# A three-helix minibinder against aspartate racemase

The starting design is a 92-residue minibinder that lays three helices against aspartate racemase from Sporomusaceae. All structures and binding effects described here are computed, not measured.

Target sequence: MITIGILGGMGPMATADLFEKIIKNTPASTDQEHLKVIVYNNPQIPSRINAIINGTESPLKELISSAKLLEKAGAEVLVMPCNTAHFWYQDIQKAVNVKLINMIENTADYVKVQKLDSTEKFMLFASVATVKTEMYQKAFLAKGLVVLTPNIEEQKIVSLAIQEAKAGRIEDNSNNKLLSEIIFKYQQMGVSAFIAGCTEIPLLFPCISGNYQLIDPTKILAQTVVNQAMKINLKSSPTDLYCNL

Starting design: SEGLSPEERREEFRKLIALANDVYDNVMWFVAQNGLGEKDLPRILLFFRRLAARRLRQAFPDYSDEELRRLFRALARLVGRVYVERERRRRR

The two are predicted to dock like this:
Amino acid sequence: MITIGILGGMGPMATADLFEKIIKNTPASTDQEHLKVIVYNNPQIPSRINAIINGTESPLKELISSAKLLEKAGAEVLVMPCNTAHFWYQDIQKAVNVKLINMIENTADYVKVQKLDSTEKFMLFASVATVKTEMYQKAFLAKGLVVLTPNIEEQKIVSLAIQEAKAGRIEDNSNNKLLSEIIFKYQQMGVSAFIAGCTEIPLLFPCISGNYQLIDPTKILAQTVVNQAMKINLKSSPTDLYCNL
Amino acid sequence: SEGLSPEERREEFRKLIALANDVYDNVMWFVAQNGLGEKDLPRILLFFRRLAARRLRQAFPDYSDEELRRLFRALARLVGRVYVERERRRRR
Repeated sequence: MITIGILGGMGPMATADLFEKIIKNTPASTDQEHLKVIVYNNPQIPSRINAIINGTESPLKELISSAKLLEKAGAEVLVMPCNTAHFWYQDIQKAVNVKLINMIENTADYVKVQKLDSTEKFMLFASVATVKTEMYQKAFLAKGLVVLTPNIEEQKIVSLAIQEAKAGRIEDNSNNKLLSEIIFKYQQMGVSAFIAGCTEIPLLFPCISGNYQLIDPTKILAQTVVNQAMKINLKSSPTDLYCNL
Repeated sequence: SEGLSPEERREEFRKLIALANDVYDNVMWFVAQNGLGEKDLPRILLFFRRLAARRLRQAFPDYSDEELRRLFRALARLVGRVYVERERRRRR
């Protein structure tokens, strides 16, 4: 079994969400069939958005320190539930021998596998830093996938919704109605799905009215680590509902 | 179908369609992630069975094992239809 290291704290709710999604996506019949997971919830990592946008203290030293702590603790693969932190992906990966899964590239690969035709377009909801650094745009373009980003006014709404969600305001997020209106607008323009390019956005979407498709990079990341573990240790259990087909 | 109203059966069916798409997507991702092909069909089917069983128990926690077996057979048929429909769209 592969030991998973979660380089977390960006934010703590997103870290808990990834851990829960790993558990929920593990086809385990007993506790012992679940994966070993080491979670380092380090909310002291300096702001990723401020470092990119305003040139404040870089989070890189704390990101590397956290990755090394997880590696030393026995993590065999690292996952980082924060899109903006992937701006430093190469620097973190160079600092450790353990593979860090790039959540953004992983999402692009997943969407490529699911792609139906060339008319599909995707809208990115993310921090301003993630949009400006073009991490999703470049990863998707390399796979032949079309990504749109919100206009300036719409990006302000997305950014405020993310900020409130990081502060713990989910159901009472003051921007939920405005997000629903943005979603409806882009659906009418032919957008196939919306990318939750900030790890707090999937927490909001159950509270946002409308009929839309969400691409959740956190859920996809959870499925990826479970699928890799299942490659090595897949077996039939007597307690499986359908073991006697 | 133990005394389900028409509304309850429609809701059950809506859940099964959503599950079929979710299960299909996850199986395709499992196949892609591991570079699997026709020679790996037993592993793919085992992954499908375990995933489907877990999703059904999560979505229908109050159903009996017999009811879940009925739903599994329905889900398997729906996943097959999703596969065929997705392949047709890809070829357009």

Binder helix 1 lies against the target's helices, with W29 touching target D109, Y110, V113 and T224, and D22 pairing with target K219. Helix 2 reaches the loops around target P27 and K235, where binder R50 forms salt bridges to target E33 and D240. Helix 3 meets target L241, Y242 and L245 at one end and L116 and D117 at the other.

## 1. R69Y

As a variant of the starting design, R69Y is predicted to be an equally effective binder. On helix 3, the arginine only grazes target L241, while the tyrosine rests against L245. The added nonpolar contact brings no evident benefit, and R69 stays.

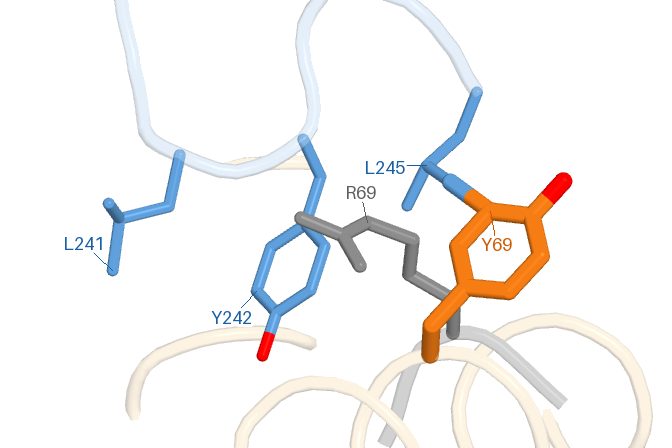
R69Y near target L241, Y242 and L245, with the old side chain gray, the new one orange and target residues blue. In every panel, a dashed line is a polar contact in that particular model; the text goes by what most predictions agree on, which may be fewer bonds.

## 2. Q58T/R90Q

With Q58T/R90Q, predicted binding gets worse. On helix 2, threonine loses the glutamine's hydrogen bond to the target K24 backbone. On helix 3, Q90 gives up the arginine's backbone bond to target K115 and most of its contact with L116. The binder's R89 also loses its salt bridge to target D117. Shorter side chains may lack the reach, though neither mutation can be blamed individually.

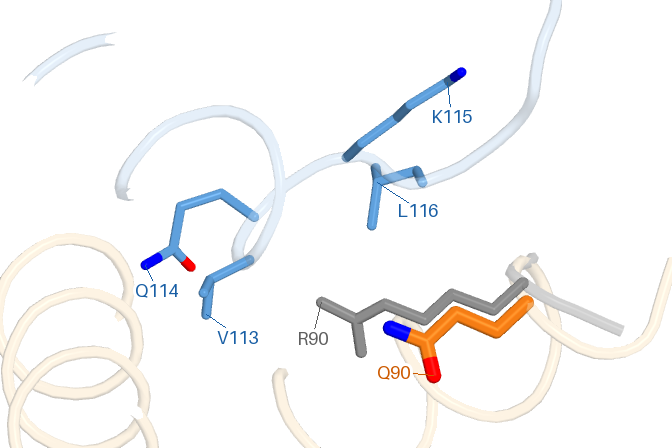
R90Q beside target Q114, K115 and L116.

## 3. A32M/F47T

A32M/F47T yields a much looser binder in the model. Position 32 on helix 1 meets target V113 either way, while position 47 on helix 2 loses faint contacts with target N227 and M230. Binder R54 and R90 also shed backbone bonds. Crowding by methionine or loss of aromatic bulk could be responsible, but the contacts do not explain so large a drop.

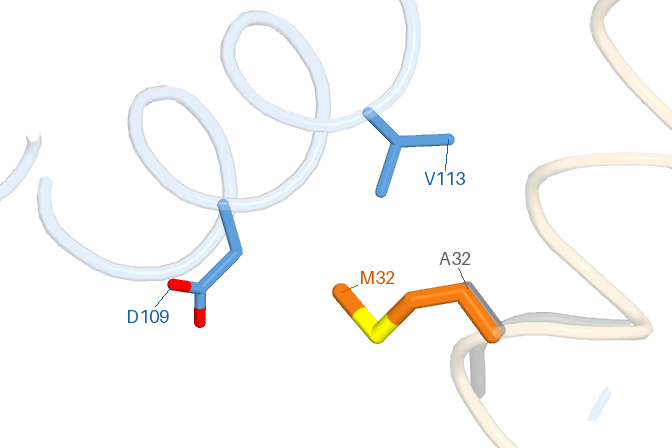
A32M beside target D109 and V113.

## 4. Q58N

Q58N is expected to bind as well as the starting design. The shorter amide loses its hydrogen bond to the target K24 backbone, as does neighboring binder R54. Q58 stays, but its bond appears dispensable, so losing it is unlikely to explain candidate 2 alone.

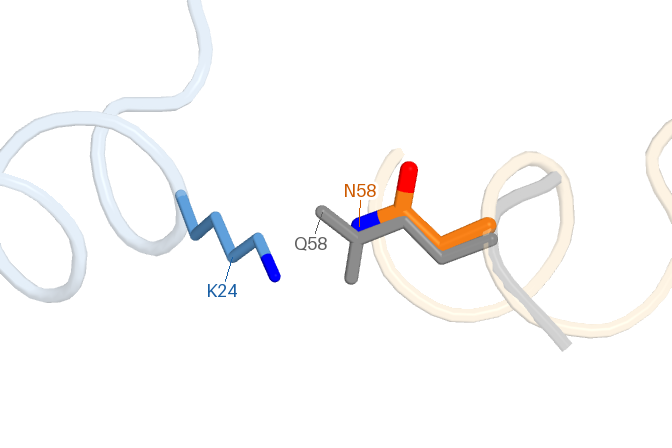
Q58N beside target K24.

## 5. D22E/Q33H

For D22E/Q33H, both on helix 1, modelled binding declines. Glutamate preserves the salt bridge to target K219, and histidine extends the contact at target T224 to N227 and Q228. Binder R54, however, loses its hold on target I23 and T26. A broader footprint is no guarantee of improvement, and the cause remains unclear.

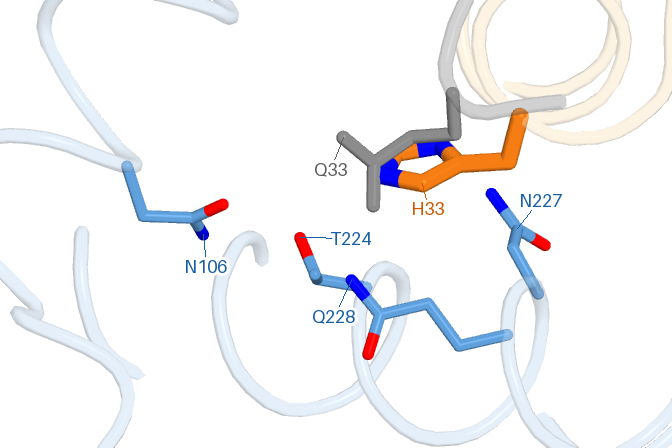
Q33H among target T224, N227 and Q228.

## 6. Q33A/R50K

Q33A/R50K gives a weaker predicted binder. Alanine no longer reaches target T224. Lysine keeps the salt bridge to target E33 but loses the one to D240, along with backbone bonds to P27 and K235. Arginine's branched guanidinium can engage more partners than lysine's amine, a plausible explanation, although Q33A may contribute. The starting design remains the best so far.

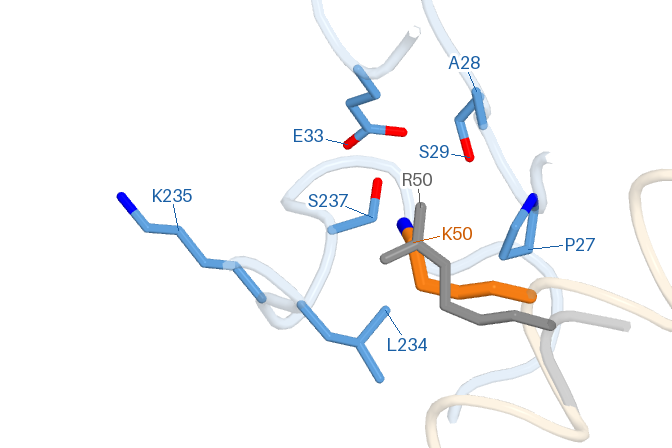
R50K among target P27, E33, L234 and K235.

## 7. M28L/R54I

M28L/R54I is predicted to bind more tightly and becomes the best design so far. On helix 1, leucine settles against target V113, which methionine only brushed. On helix 2, isoleucine trades the arginine's backbone bonds to target I23, K24, T26 and A28 for contact with P27. Compact hydrophobic side chains may suit these nonpolar spots, but the credit belongs to the pair.

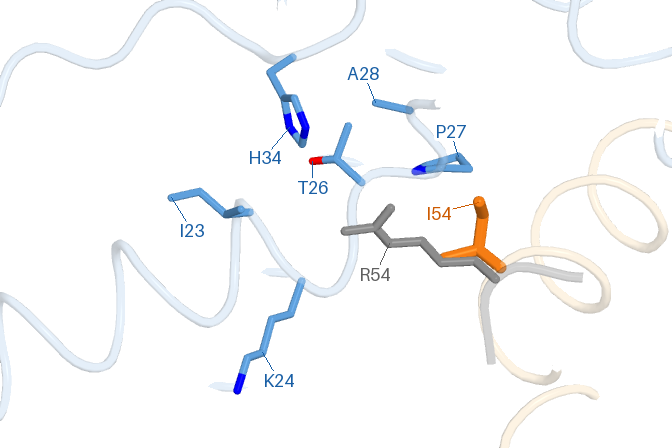
R54I beside target I23, K24, T26, P27 and A28.

## 8. D25M/L68I

Adding D25M/L68I to the new best design lowers computed binding. On helix 1, methionine retains the aspartate's packing and backbone hydrogen bond with target Q114. On helix 3, isoleucine loses the leucine's contact with target L245, and binder R90 lets go of target K115 and L116. Those losses or the removed charge could matter, and both mutations are dropped.

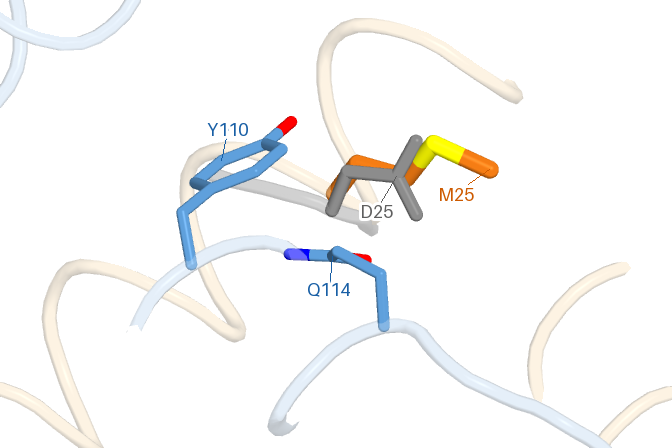
D25M beside target Y110 and Q114.

## 9. D65S/L68K

D65S/L68K yields a binder modelled as equivalent to the best design so far. Serine gains a hydrogen bond to the backbone of target L245, which aspartate hardly reached, while lysine loses most of the leucine's packing there. Either the effects cancel or this edge of helix 3 matters little. The pair is not kept.

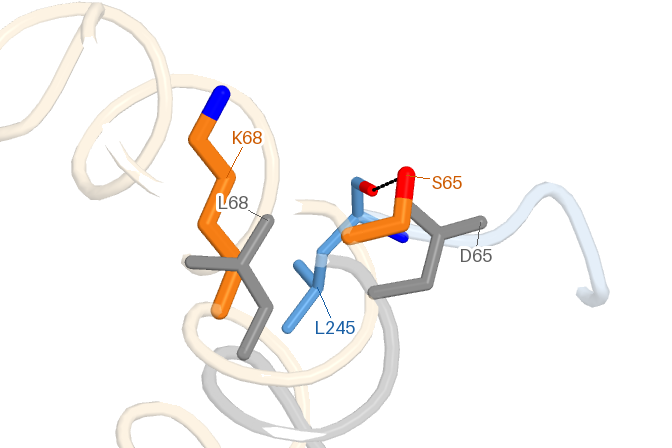
D65S and L68K near target L245.

## 10. I54Q

I54Q is an equally effective binder by prediction. Glutamine keeps the contact with target P27, adds T26 and bonds to the K24 backbone. I54 stays, but the position evidently need not be hydrophobic. The gain in candidate 7 may instead reflect removing arginine, introducing L28, or both.

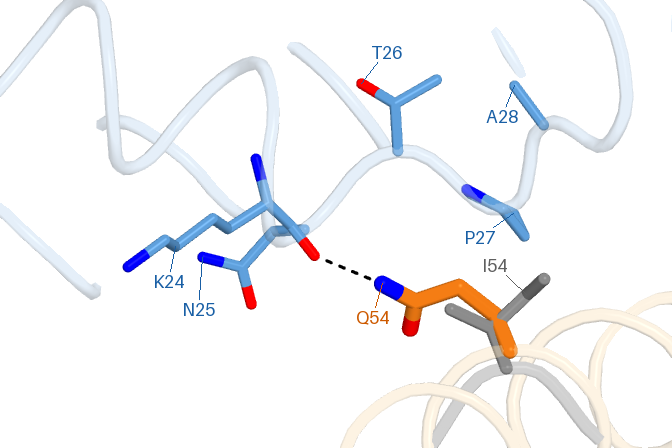
I54Q along target K24, N25, T26 and P27.

## 11. R91G

With R91G, predicted binding stays where it was. Neither residue makes lasting target contact from the end of helix 3, although binder R90 gains a bond to the target Q114 backbone. This position seems to contribute little, and the mutation is set aside.

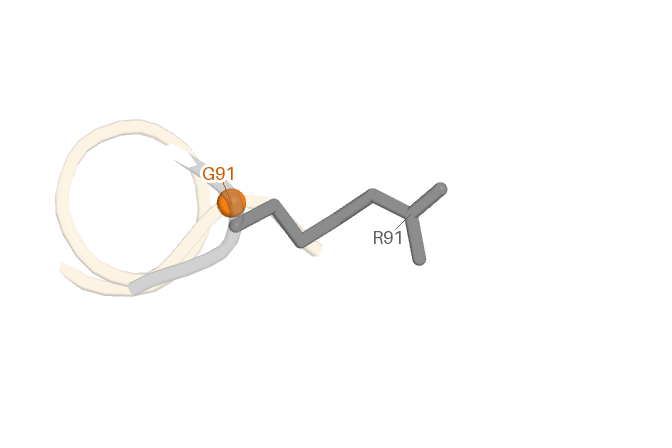
R91G, with no target residue close enough to be drawn.

## 12. A53E

A53E leaves computed binding comparable to that of the best design so far. On helix 2, alanine touches target Y242, whereas glutamate leans on L241. The new charge finds no salt-bridge partner and seems merely tolerated, so A53 remains.

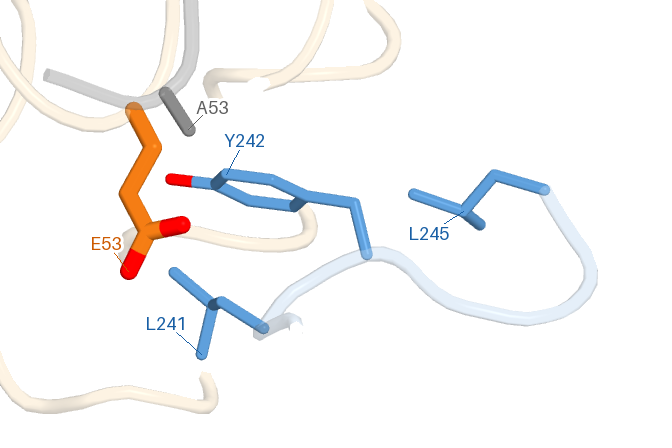
A53E near target L241, Y242 and L245.

## 13. F47Y

F47Y is expected to match the best design so far. The ring still lies against target N227, and the new hydroxyl allows a hydrogen bond to it. That bond may only repay the cost of taking polar groups out of water. F47 is retained.

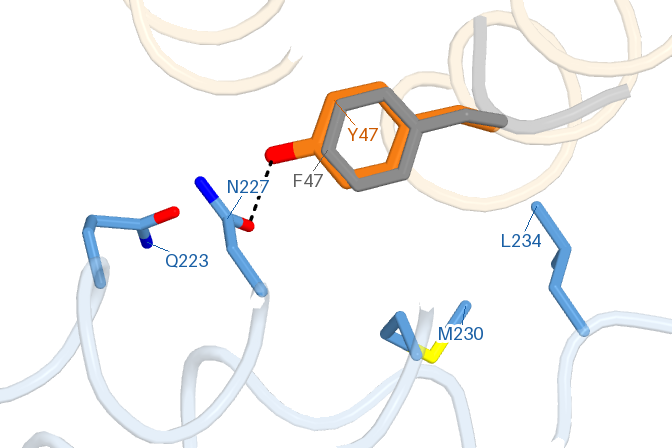
F47Y among target Q223, N227, M230 and L234.

## 14. F72P

For F72P, modelled binding holds steady. Proline removes the phenylalanine's contact with target L245, again suggesting that this edge contributes little. Proline also tends to disrupt helices, so the result says little about its effect on stability. It is not carried forward.

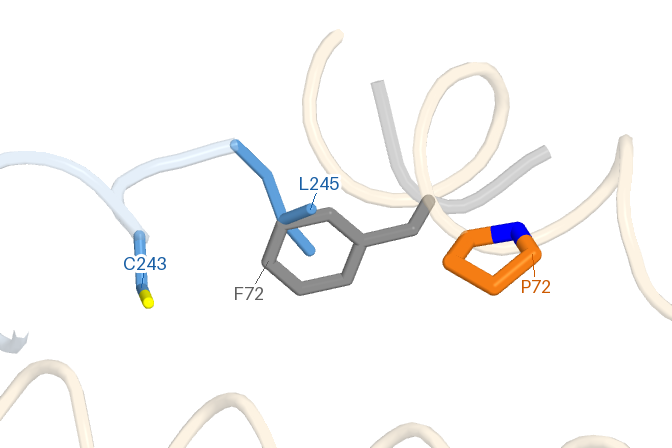
F72P near target C243 and L245.

## 15. W29Y

W29Y yields a far looser predicted binder. Tyrosine keeps the contact with target Y110 and the hydrogen bond to T224, even adding one to N106, but loses packing on D109 and V113. Binder Q33 also loses its contacts with target T224 and N227. The broad indole apparently fills this site in a way the smaller ring cannot.

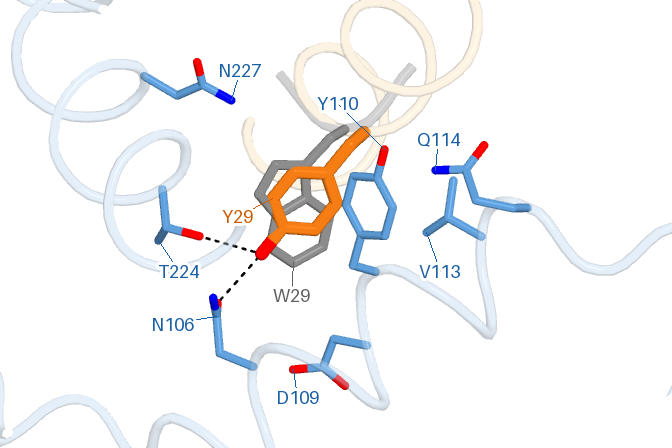
W29Y among target N106, D109, Y110, V113 and T224.

## 16. W29M/I54V

W29M/I54V is predicted to be a much weaker binder. Methionine touches target D109 and Y110 but loses V113 and the hydrogen bond to T224. Valine preserves the contact with target P27. Given candidate 15, losing tryptophan is the likelier cause, though I54V is not tested alone. Both mutations are dropped.

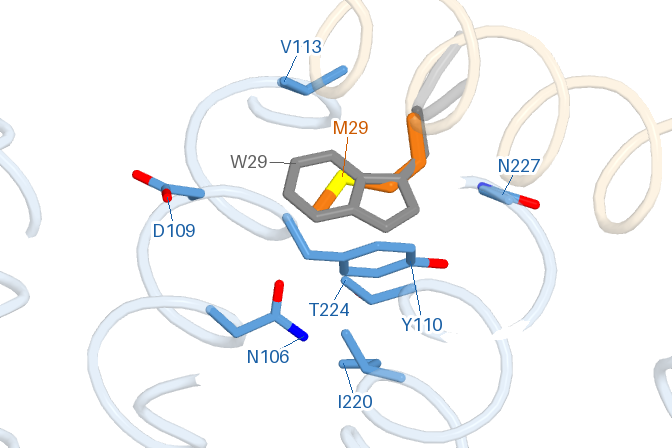
W29M among target D109, Y110, V113 and T224.

## 17. L51Y

With L51Y, predicted binding gets better, and the mutation is kept. On helix 2, leucine has no lasting target contact, whereas tyrosine lies against target N25 and hydrogen-bonds to it, replacing a bond from binder R55. Binder I54 now also touches N25, and binder N26 bonds to target N227. Tyrosine's reach and polar tip plausibly suit the target's N25 amide.

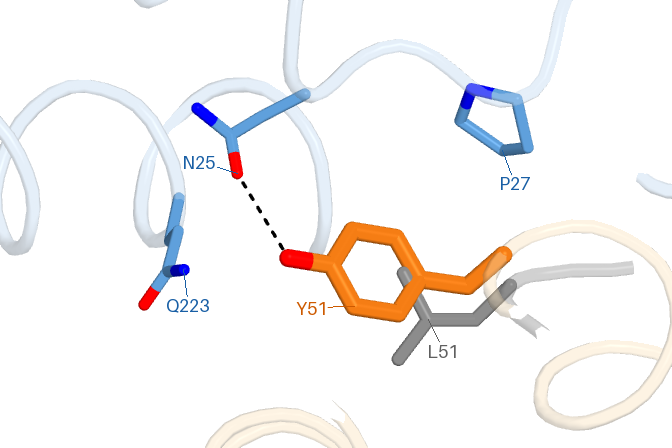
L51Y near target N25, P27 and Q223.

## What this target wants from a binder

The best design overall carries M28L/L51Y/R54I and is predicted to bind far better than the start.

Final design: SEGLSPEERREEFRKLIALANDVYDNVLWFVAQNGLGEKDLPRILLFFRRYAAIRLRQAFPDYSDEELRRLFRALARLVGRVYVERERRRRR

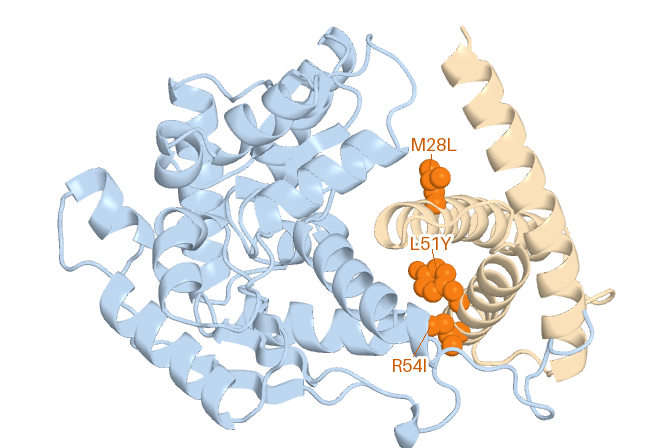
The final complex, with the target pale blue, the binder pale orange and the side chains that differ from the start as orange spheres.

On helix 1, the predictions most clearly favor W29, spanning target D109, Y110 and V113 while bonding to T224. Leucine at 28 and alanine at 32 flank it against target V113. Binder D22, D25 and Q33 are worth keeping, though the evidence comes only from paired mutations.

On helix 2, they favor tyrosine at 51 for target N25 and, less certainly, arginine at 50 to bridge target E33 and D240. Position 54 accepts isoleucine or glutamine against target P27, and position 47 accepts either phenylalanine or tyrosine.

Helix 3 looks tolerant around target L245, but both candidates that shrink or lose R90's contacts without other large drops fare worse, so arginine there is the cautious choice. Above all, the predictions argue against a smaller residue at 29 and against combining bulk at 32 with a small residue at 47. Extra hydrogen bonds alone do not reliably improve modelled binding.